Substitutions in an antibody Fv against mannose-6-phosphate isomerase

The target was a bacterial mannose-6-phosphate isomerase, with this sequence: MSEINQLGKVYERPWGTYQTINFTDKSQTKIITVKPQGQLSLQKHFKRAEHWVVVTGRPTITVDDNVREYNVGEHIFIPKEAVHRLENFTDSDIQIIEVQVGDYLGEDDIVRLEDIYKRS

The starting antibody Fv had these heavy and light variable domains: VH: QVQLVQSGAEVKKPGASVKVSCKGSGYTFTDYEIHWVRQAPGQRLEWIGEIFPRVDFTKYNQKFKGRVTLTVDISASTAYMELSSLRSEDTAVYYCARAILSRPLLGVLDIWGQGTLVTVSS VL: DVVMTQSPLSLPVTPGEPASISCRSSQSLLSLVLGRKLNWYLQKPGQSPQLLIYGASNRASGVPDRFSGSGSGTDFTLKISRVEAEDVGVYYCMQNVQSPYTFGQGTKVEIK

Computed backbone of the complex, before any changes:
Amino acid sequence: MSEINQLGKVYERPWGTYQTINFTDKSQTKIITVKPQGQLSLQKHFKRAEHWVVVTGRPTITVDDNVREYNVGEHIFIPKEAVHRLENFTDSDIQIIEVQVGDYLGEDDIVRLEDIYKRS
Amino acid sequence: QVQLVQSGAEVKKPGASVKVSCKGSGYTFTDYEIHWVRQAPGQRLEWIGEIFPRVDFTKYNQKFKGRVTLTVDISASTAYMELSSLRSEDTAVYYCARAILSRPLLGVLDIWGQGTLVTVSS
Amino acid sequence: DVVMTQSPLSLPVTPGEPASISCRSSQSLLSLVLGRKLNWYLQKPGQSPQLLIYGASNRASGVPDRFSGSGSGTDFTLKISRVEAEDVGVYYCMQNVQSPYTFGQGTKVEIK
């Protein structure tokens, strides 16, 4: 059974929080907040693409072989199957808005290639 | 013991279809991709496609465009490859293989089935 | 498609002697995030392929240390320091940097 986020619920993770703020048949919109030195897993998704907009701070973002810092207002496209990672190496929170687009948006559509918090 | 066990050899006429099964055991079927690779007599290995059972994701080599369909039955831990409109050049041994989805082995085909000979003759 | 080219295609060896197999790719197999996406397989007579080396230089579980891999970018080498009778078969390099995954022609190692 696929995992479905509860609309409006804030989920706590070792690196910070995420919250689904909108759902449609083909999209899910999240706010992701990463605390200082927080690092999400290096991961990929098979059935969805993602669009990120930087709202606060200066995250370090990996998409395939591109790794750099991004400024507030920049957009990042993550194609299906692209290896990606969101990291905060600064002393302040960072926040992005993430729009997922695809025919399947379940939370089980993830493989974690590397995870410093060793989540199973 | 991690194993992939394939269905037996098939003899087909040109224009027919074949469906090869690949049953996985000894591991969590939905944590790995299944890839399909064939080897015609005296030829190199040739990648056909991949399927990720957990989310029904497939990708195909365009060489087989429109002729190959990969499916899974999760409850049976079994993957299937169906190849249609068979030609004599499709005579080959067809392998399934498990692909690892985490570093450092990402995309590596670590366990292979025993192979299924498909012979296409008029 | 990424073209994989092996040499030699046939390699007769005397037991106890070293063997060396070259593999070249038509484009770089280096992923800056994931490392070198080059693998070596051995297909012994009558058997399915088995993994020997992944990530250009890492031996798979159970593979003897007489096997070693090296290389970067587009040029890769598999070495067997002392060939044994059980090492006969066809060796293939394979790239998994992009679909379709592609294999070299194979190098048939046999006892002369």

The site combined strands and loops. The target offered hydrophobic side chains at L42, F46, V111 and L113, among charged ones including K47, D65, E81, D108, D109 and E114. Heavy CDR-H1 and CDR-H2 gathered around target F46, CDR-H3 ran along the strand from V111 to E114, and light CDR-L1 met L42 and D65. Residues are numbered sequentially along each chain, not by an antibody scheme.

Every structure and every effect on binding described here was computed by a predictive model, and none was measured. Each variant was made from, and compared with, the best design up to that point, called the baseline.

The first variant was heavy R54->Y in CDR-H2. The arginine lay against target D108 and made a hydrogen bond to the backbone of I110. The predicted effect was strongly negative, and the antibody could no longer be placed with confidence. A flexible, positive side chain probably suited this acidic loop in a way that a rigid, neutral ring could not.

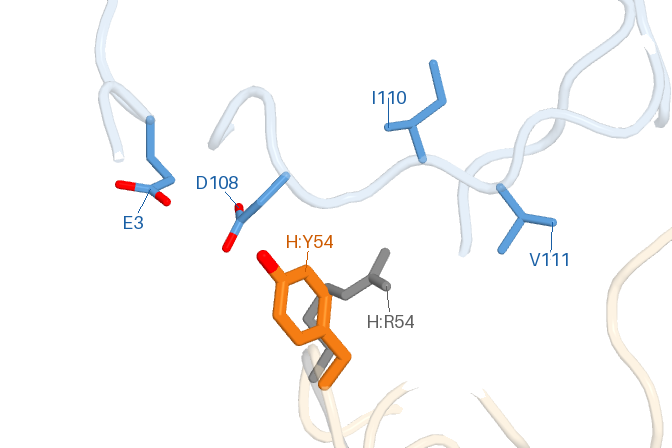
Heavy R54->Y, with the old side chain in gray, the new one in orange, and target D108, I110 and V111 in blue. Dashes in these pictures mark polar contacts in a single prediction; the discussion ignores those that don't recur across predictions.

Heavy S102->G changed a CDR-H3 serine that only grazed target R112 and L113. The predicted effect was neutral, and serine was kept. Glycine still brushed L113, which suggested that the serine side chain contributed little in this design.

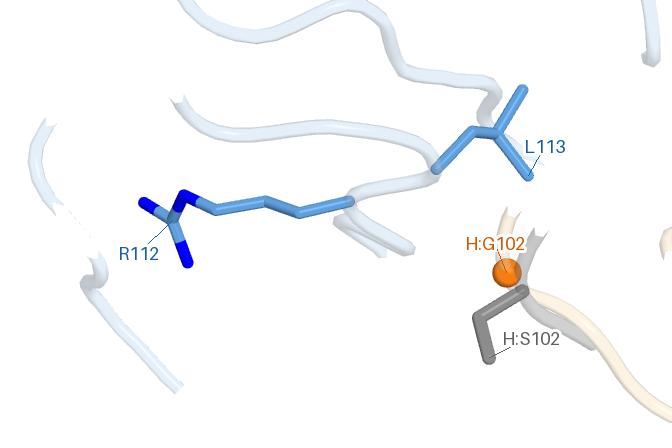
Heavy S102->G beside target R112 and L113.

Next came heavy F52->L + light V33->E. Heavy F52 rested on target F46 and V111, while light V33 touched target L42 and hydrogen-bonded through its backbone to D65. Together the substitutions had a large negative predicted effect, and no reliable arrangement of the complex emerged. Leucine may have covered the hydrophobic patch less well than a ring, and glutamate may have been repelled by target D65, but their contributions could not be separated.

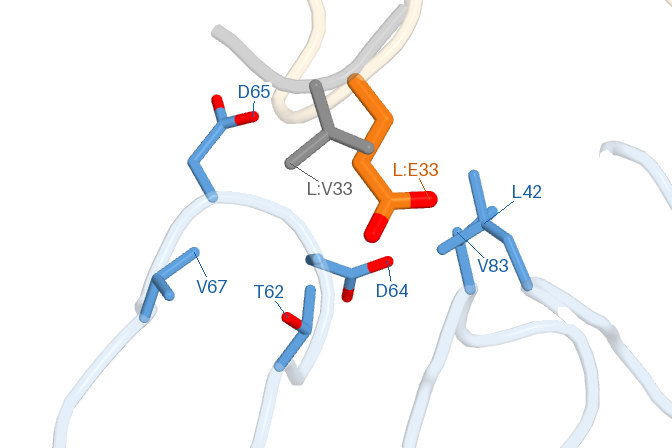
Light V33->E, laid onto the baseline pose, near target L42, D64, D65 and V83.

Heavy V55->D replaced a CDR-H2 valine nestled among target F46, K47, Y104 and D109. The predicted effect was strongly negative, with the binding geometry left uncertain. Aspartate is close to valine in size, but its charge is costly to shield from water, and the nearby target D109 could have outweighed any attraction to K47.

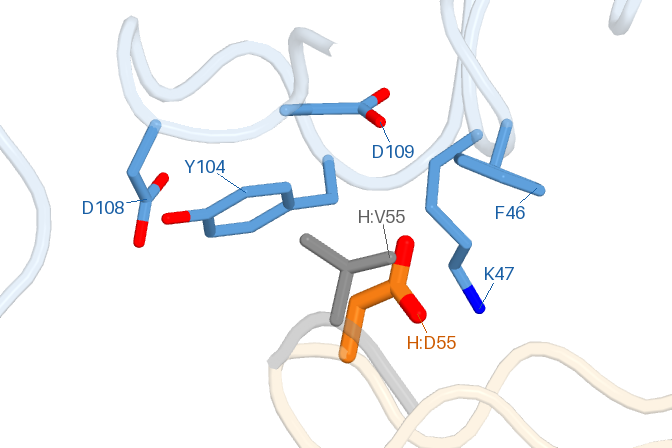
Heavy V55->D, laid onto the baseline pose, among target F46, K47, Y104, D108 and D109.

In CDR-H3, heavy L101->V shortened the leucine that lay against target V111. This had a large negative predicted effect, and the model settled on no dependable pose. Valine is also hydrophobic, but it is one carbon smaller and branches closer to the backbone, so leucine's reach and shape probably mattered.

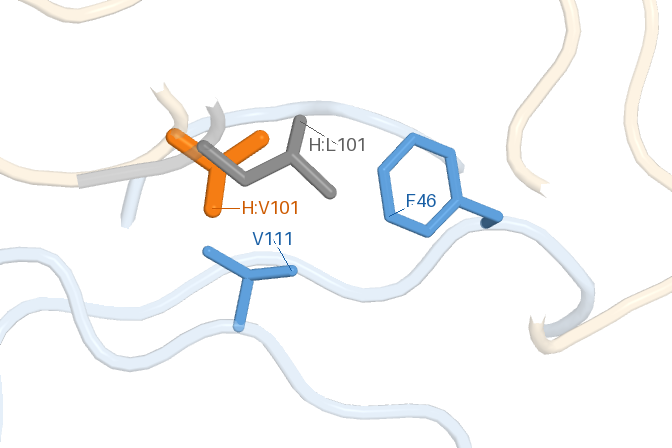
Heavy L101->V near target F46 and V111.

Heavy V55->Y put an aromatic ring where valine touched target F46, K47, Y104 and D109. The predicted effect was strongly negative here as well. There was no trustworthy pose to inspect, but tyrosine was plausibly too bulky for the space between these target loops.

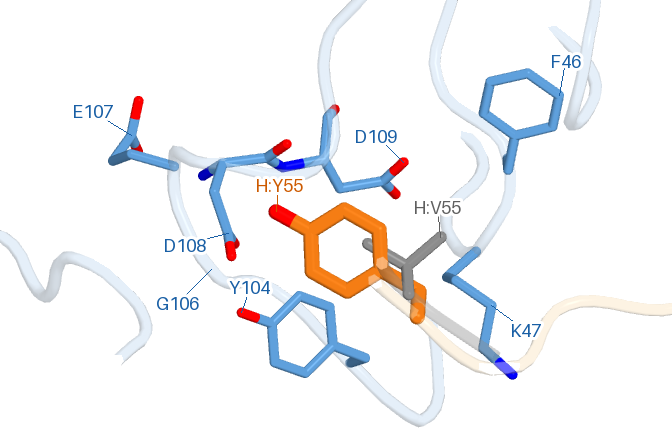
Heavy V55->Y, laid onto the baseline pose, among target F46, K47, Y104, D108 and D109.

Heavy E33->Y altered a CDR-H1 glutamate that leaned on target F46. The predicted effect was negative, and the antibody's placement became uncertain. An aromatic partner can suit a phenylalanine, but this stiff ring may not have fitted the available room.

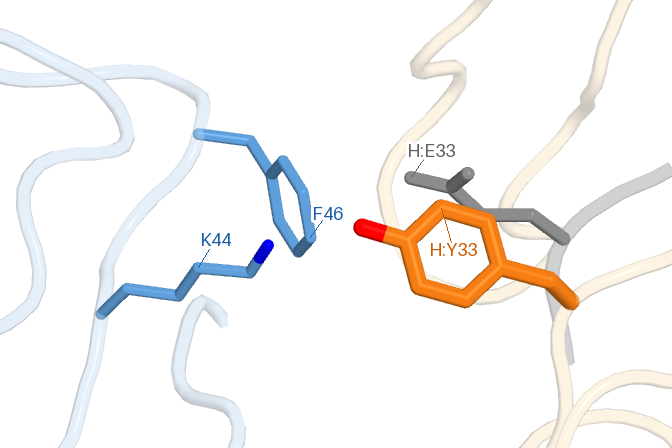
Heavy E33->Y near target K44 and F46.

Heavy E33->M exchanged the same glutamate, next to target F46, for methionine. The predicted effect was positive, and this variant became the baseline. Methionine kept the contact with F46, and elsewhere heavy R103 came near the like-charged target R85. The likely benefit was a side chain of similar length and flexibility that no longer held a charge against a hydrophobic ring.

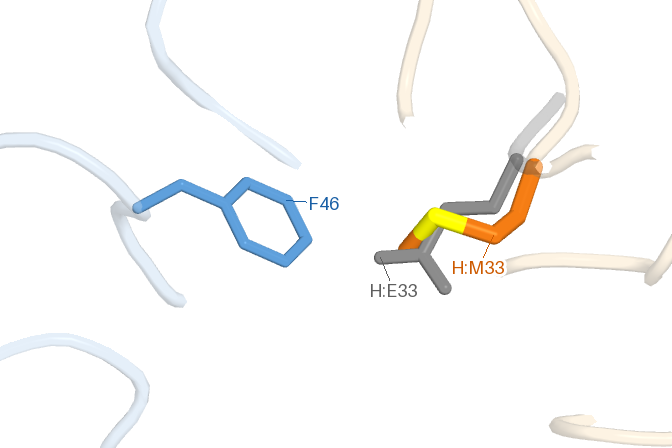
Heavy E33->M beside target F46.

The following variant was heavy M33->F + light L32->P. The methionine touched target F46, and the backbone of light L32 hydrogen-bonded to target D65. For this pair the predicted effect was negative, so neither was kept. Phenylalanine still met F46, while proline lay against D65 without the hydrogen bond. Proline has no backbone NH to donate, which could explain the result, although a ring at heavy position 33 may also have fitted poorly, as tyrosine seemed to.

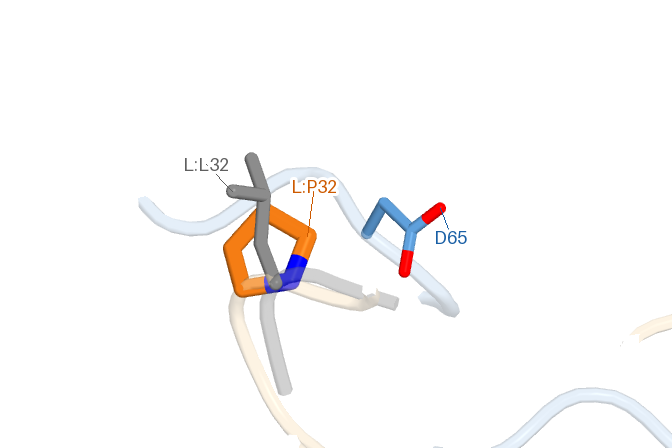
Light L32->P beside target D65.

Light L34->A trimmed a CDR-L1 leucine that contacted target L113 in the baseline. The predicted effect was negative. Alanine made no consistent contact with the target. Elsewhere, heavy V55 picked up target Y104, light V33 picked up V83, and heavy R103 moved away from R85, but these shifts apparently did not make up for the lost hydrophobic cover on L113.

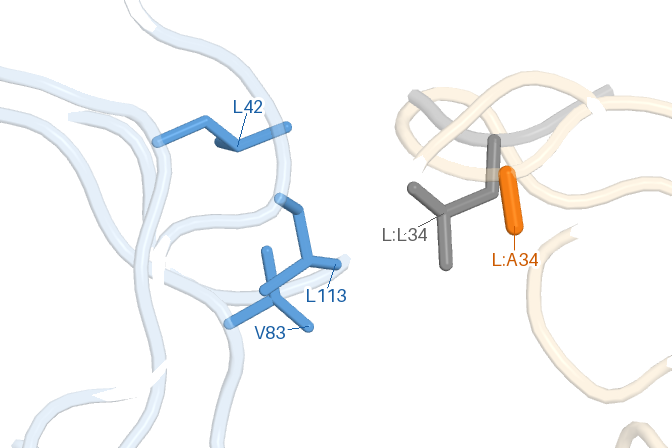
Light L34->A near target L42, V83 and L113.

Heavy V55->S placed a small polar residue where valine now touched target F46, K47 and D109. A large negative predicted effect followed. Serine stayed against K47 and formed a backbone hydrogen bond to it, but lost F46 and D109. Heavy S102 also lost its contact with target L113, and heavy R103 drew away from R85. Taken with aspartate and tyrosine, this suggested that the position needed a compact, nonpolar side chain.

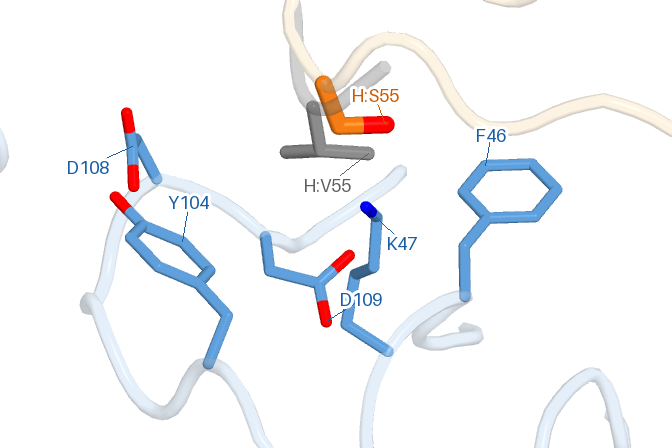
Heavy V55->S among target F46, K47, Y104, D108 and D109.

Heavy F57->W + light S31->R changed both chains. Heavy F57 in CDR-H2 lay against target F46 and E81, and light S31 hydrogen-bonded to target D65. The predicted effect was positive, and both substitutions joined heavy M33 in the baseline. Tryptophan kept the old contacts and also reached target K47, to which heavy V55 gained a backbone hydrogen bond. Arginine lost serine's hydrogen bond and only skimmed D65. The broader ring, the positive charge near an acidic loop, or both could have been responsible.

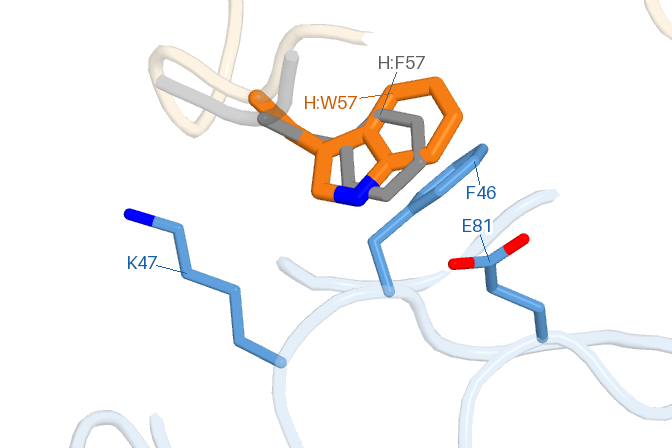
Heavy F57->W beside target F46, K47 and E81.

Heavy S102->I + light R31->I introduced two isoleucines. In this baseline the serine rested on target L113, and the arginine grazed target D65. The predicted effect was strongly negative. Heavy I102 made only glancing contact with R112 and L113, as did light I31 with D65. Heavy R103 gained packing against target L113 and E114, but light V33 lost L42. A bulky, branched residue may have disturbed CDR-H3, or removing the charge near D65 may have been costly, and the pair left this open.

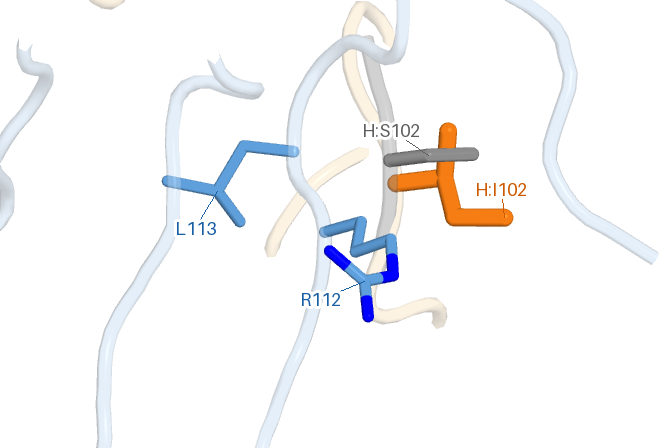
Heavy S102->I beside target R112 and L113.

Light K37->R swapped one positive residue for another at a CDR-L1 position with no consistent target contact. The predicted effect was positive, and the substitution was carried into the baseline. Arginine made no lasting contact either, so the contacts did not explain the gain. An indirect influence on loop shape was one possibility.

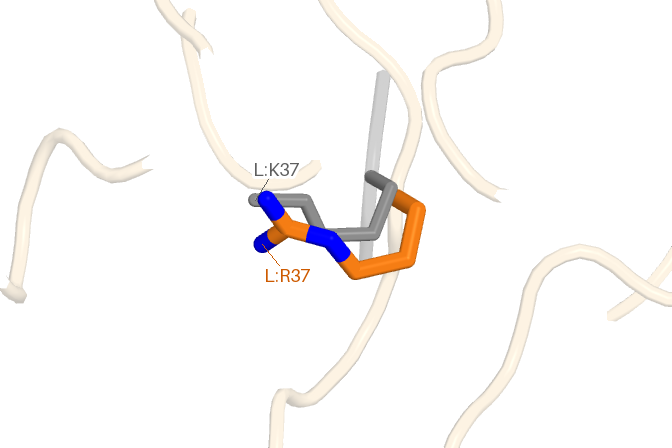
Light K37->R, with no target residue close enough to be drawn.

Heavy L101->P replaced the CDR-H3 leucine on target V111 with proline. Its predicted effect was strongly negative. Proline only brushed V111, R112 and L113. Like valine, it probably lacked leucine's reach, and it may also have constrained the loop's backbone.

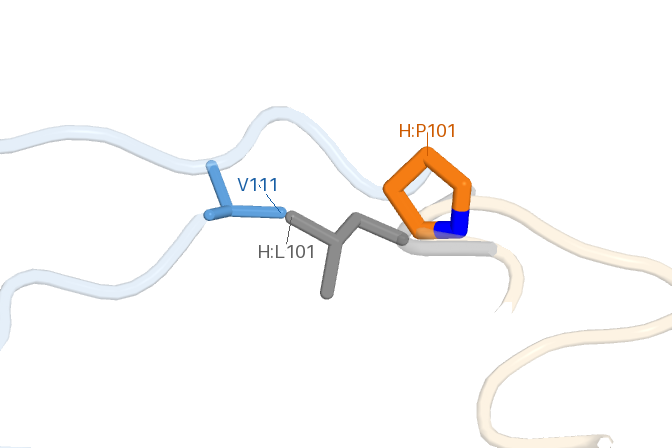
Heavy L101->P beside target V111.

Light R31->N changed the arginine, which by now lay against target D65. The predicted effect was negative, and arginine stayed. Asparagine made only faint contact with D64 and D65, and light L32 lost its backbone hydrogen bond to D65. Heavy W57 gained a hydrogen bond to target E81 and light V33 gained contact with D65, apparently without compensating. A long, positive side chain seemed to suit this acidic loop better than a short, neutral one.

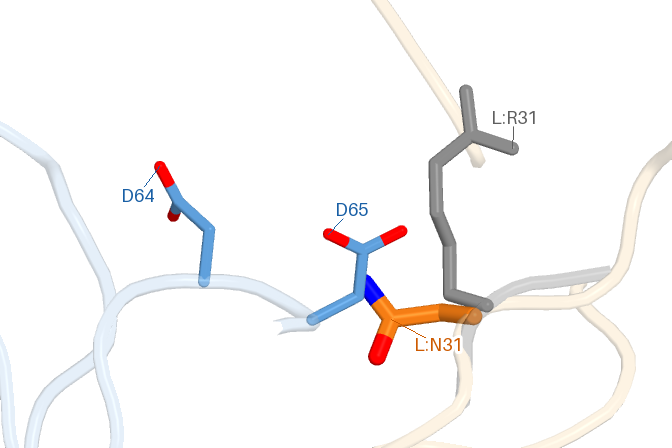
Light R31->N beside target D64 and D65.

The best design overall carried heavy E33->M + heavy F57->W + light S31->R + light K37->R. Relative to the start, the predicted effect was strongly positive, and the interface was modelled with confidence. Its sequence was: VH: QVQLVQSGAEVKKPGASVKVSCKGSGYTFTDYMIHWVRQAPGQRLEWIGEIFPRVDWTKYNQKFKGRVTLTVDISASTAYMELSSLRSEDTAVYYCARAILSRPLLGVLDIWGQGTLVTVSS VL: DVVMTQSPLSLPVTPGEPASISCRSSQSLLRLVLGRRLNWYLQKPGQSPQLLIYGASNRASGVPDRFSGSGSGTDFTLKISRVEAEDVGVYYCMQNVQSPYTFGQGTKVEIK

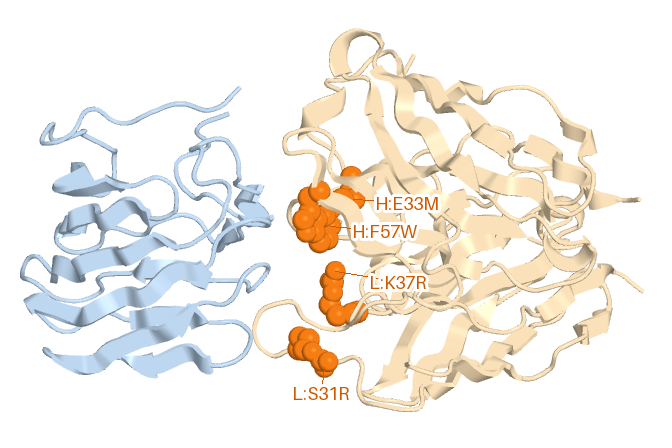
The whole final complex, with the target in pale blue, the antibody in pale orange, and the side chains that differ from the start as orange spheres.

Against this target, the predictions favored closely fitted hydrophobic contacts bordered by complementary charges. Target F46 was best surrounded by a flexible, nonpolar methionine at heavy 33 and aromatic residues at heavy 52 and 57, although those two were changed only in pairs. Heavy 55 called for a compact hydrophobic residue such as valine, and leucines at heavy 101 and light 34 supplied the reach to cover target V111 and L113.

At the acidic loops, the predictions favored arginine at heavy 54 near target D108 and at light 31 near D65, along with a backbone at light 32 able to hydrogen-bond to D65. Arginine was also preferred at light 37, for no evident reason. Salt bridges from heavy K59 to target E81 and from heavy R103 to E114 were present in both the starting and final models, but were never tested. The predictions disfavored rings at heavy 33 and 54, acidic, small polar or bulky residues at heavy 55, and shorter side chains at heavy 101 or light 34. On the weaker evidence of paired substitutions, they also argued against proline at light 32, an acid at light 33 and isoleucine at heavy 102.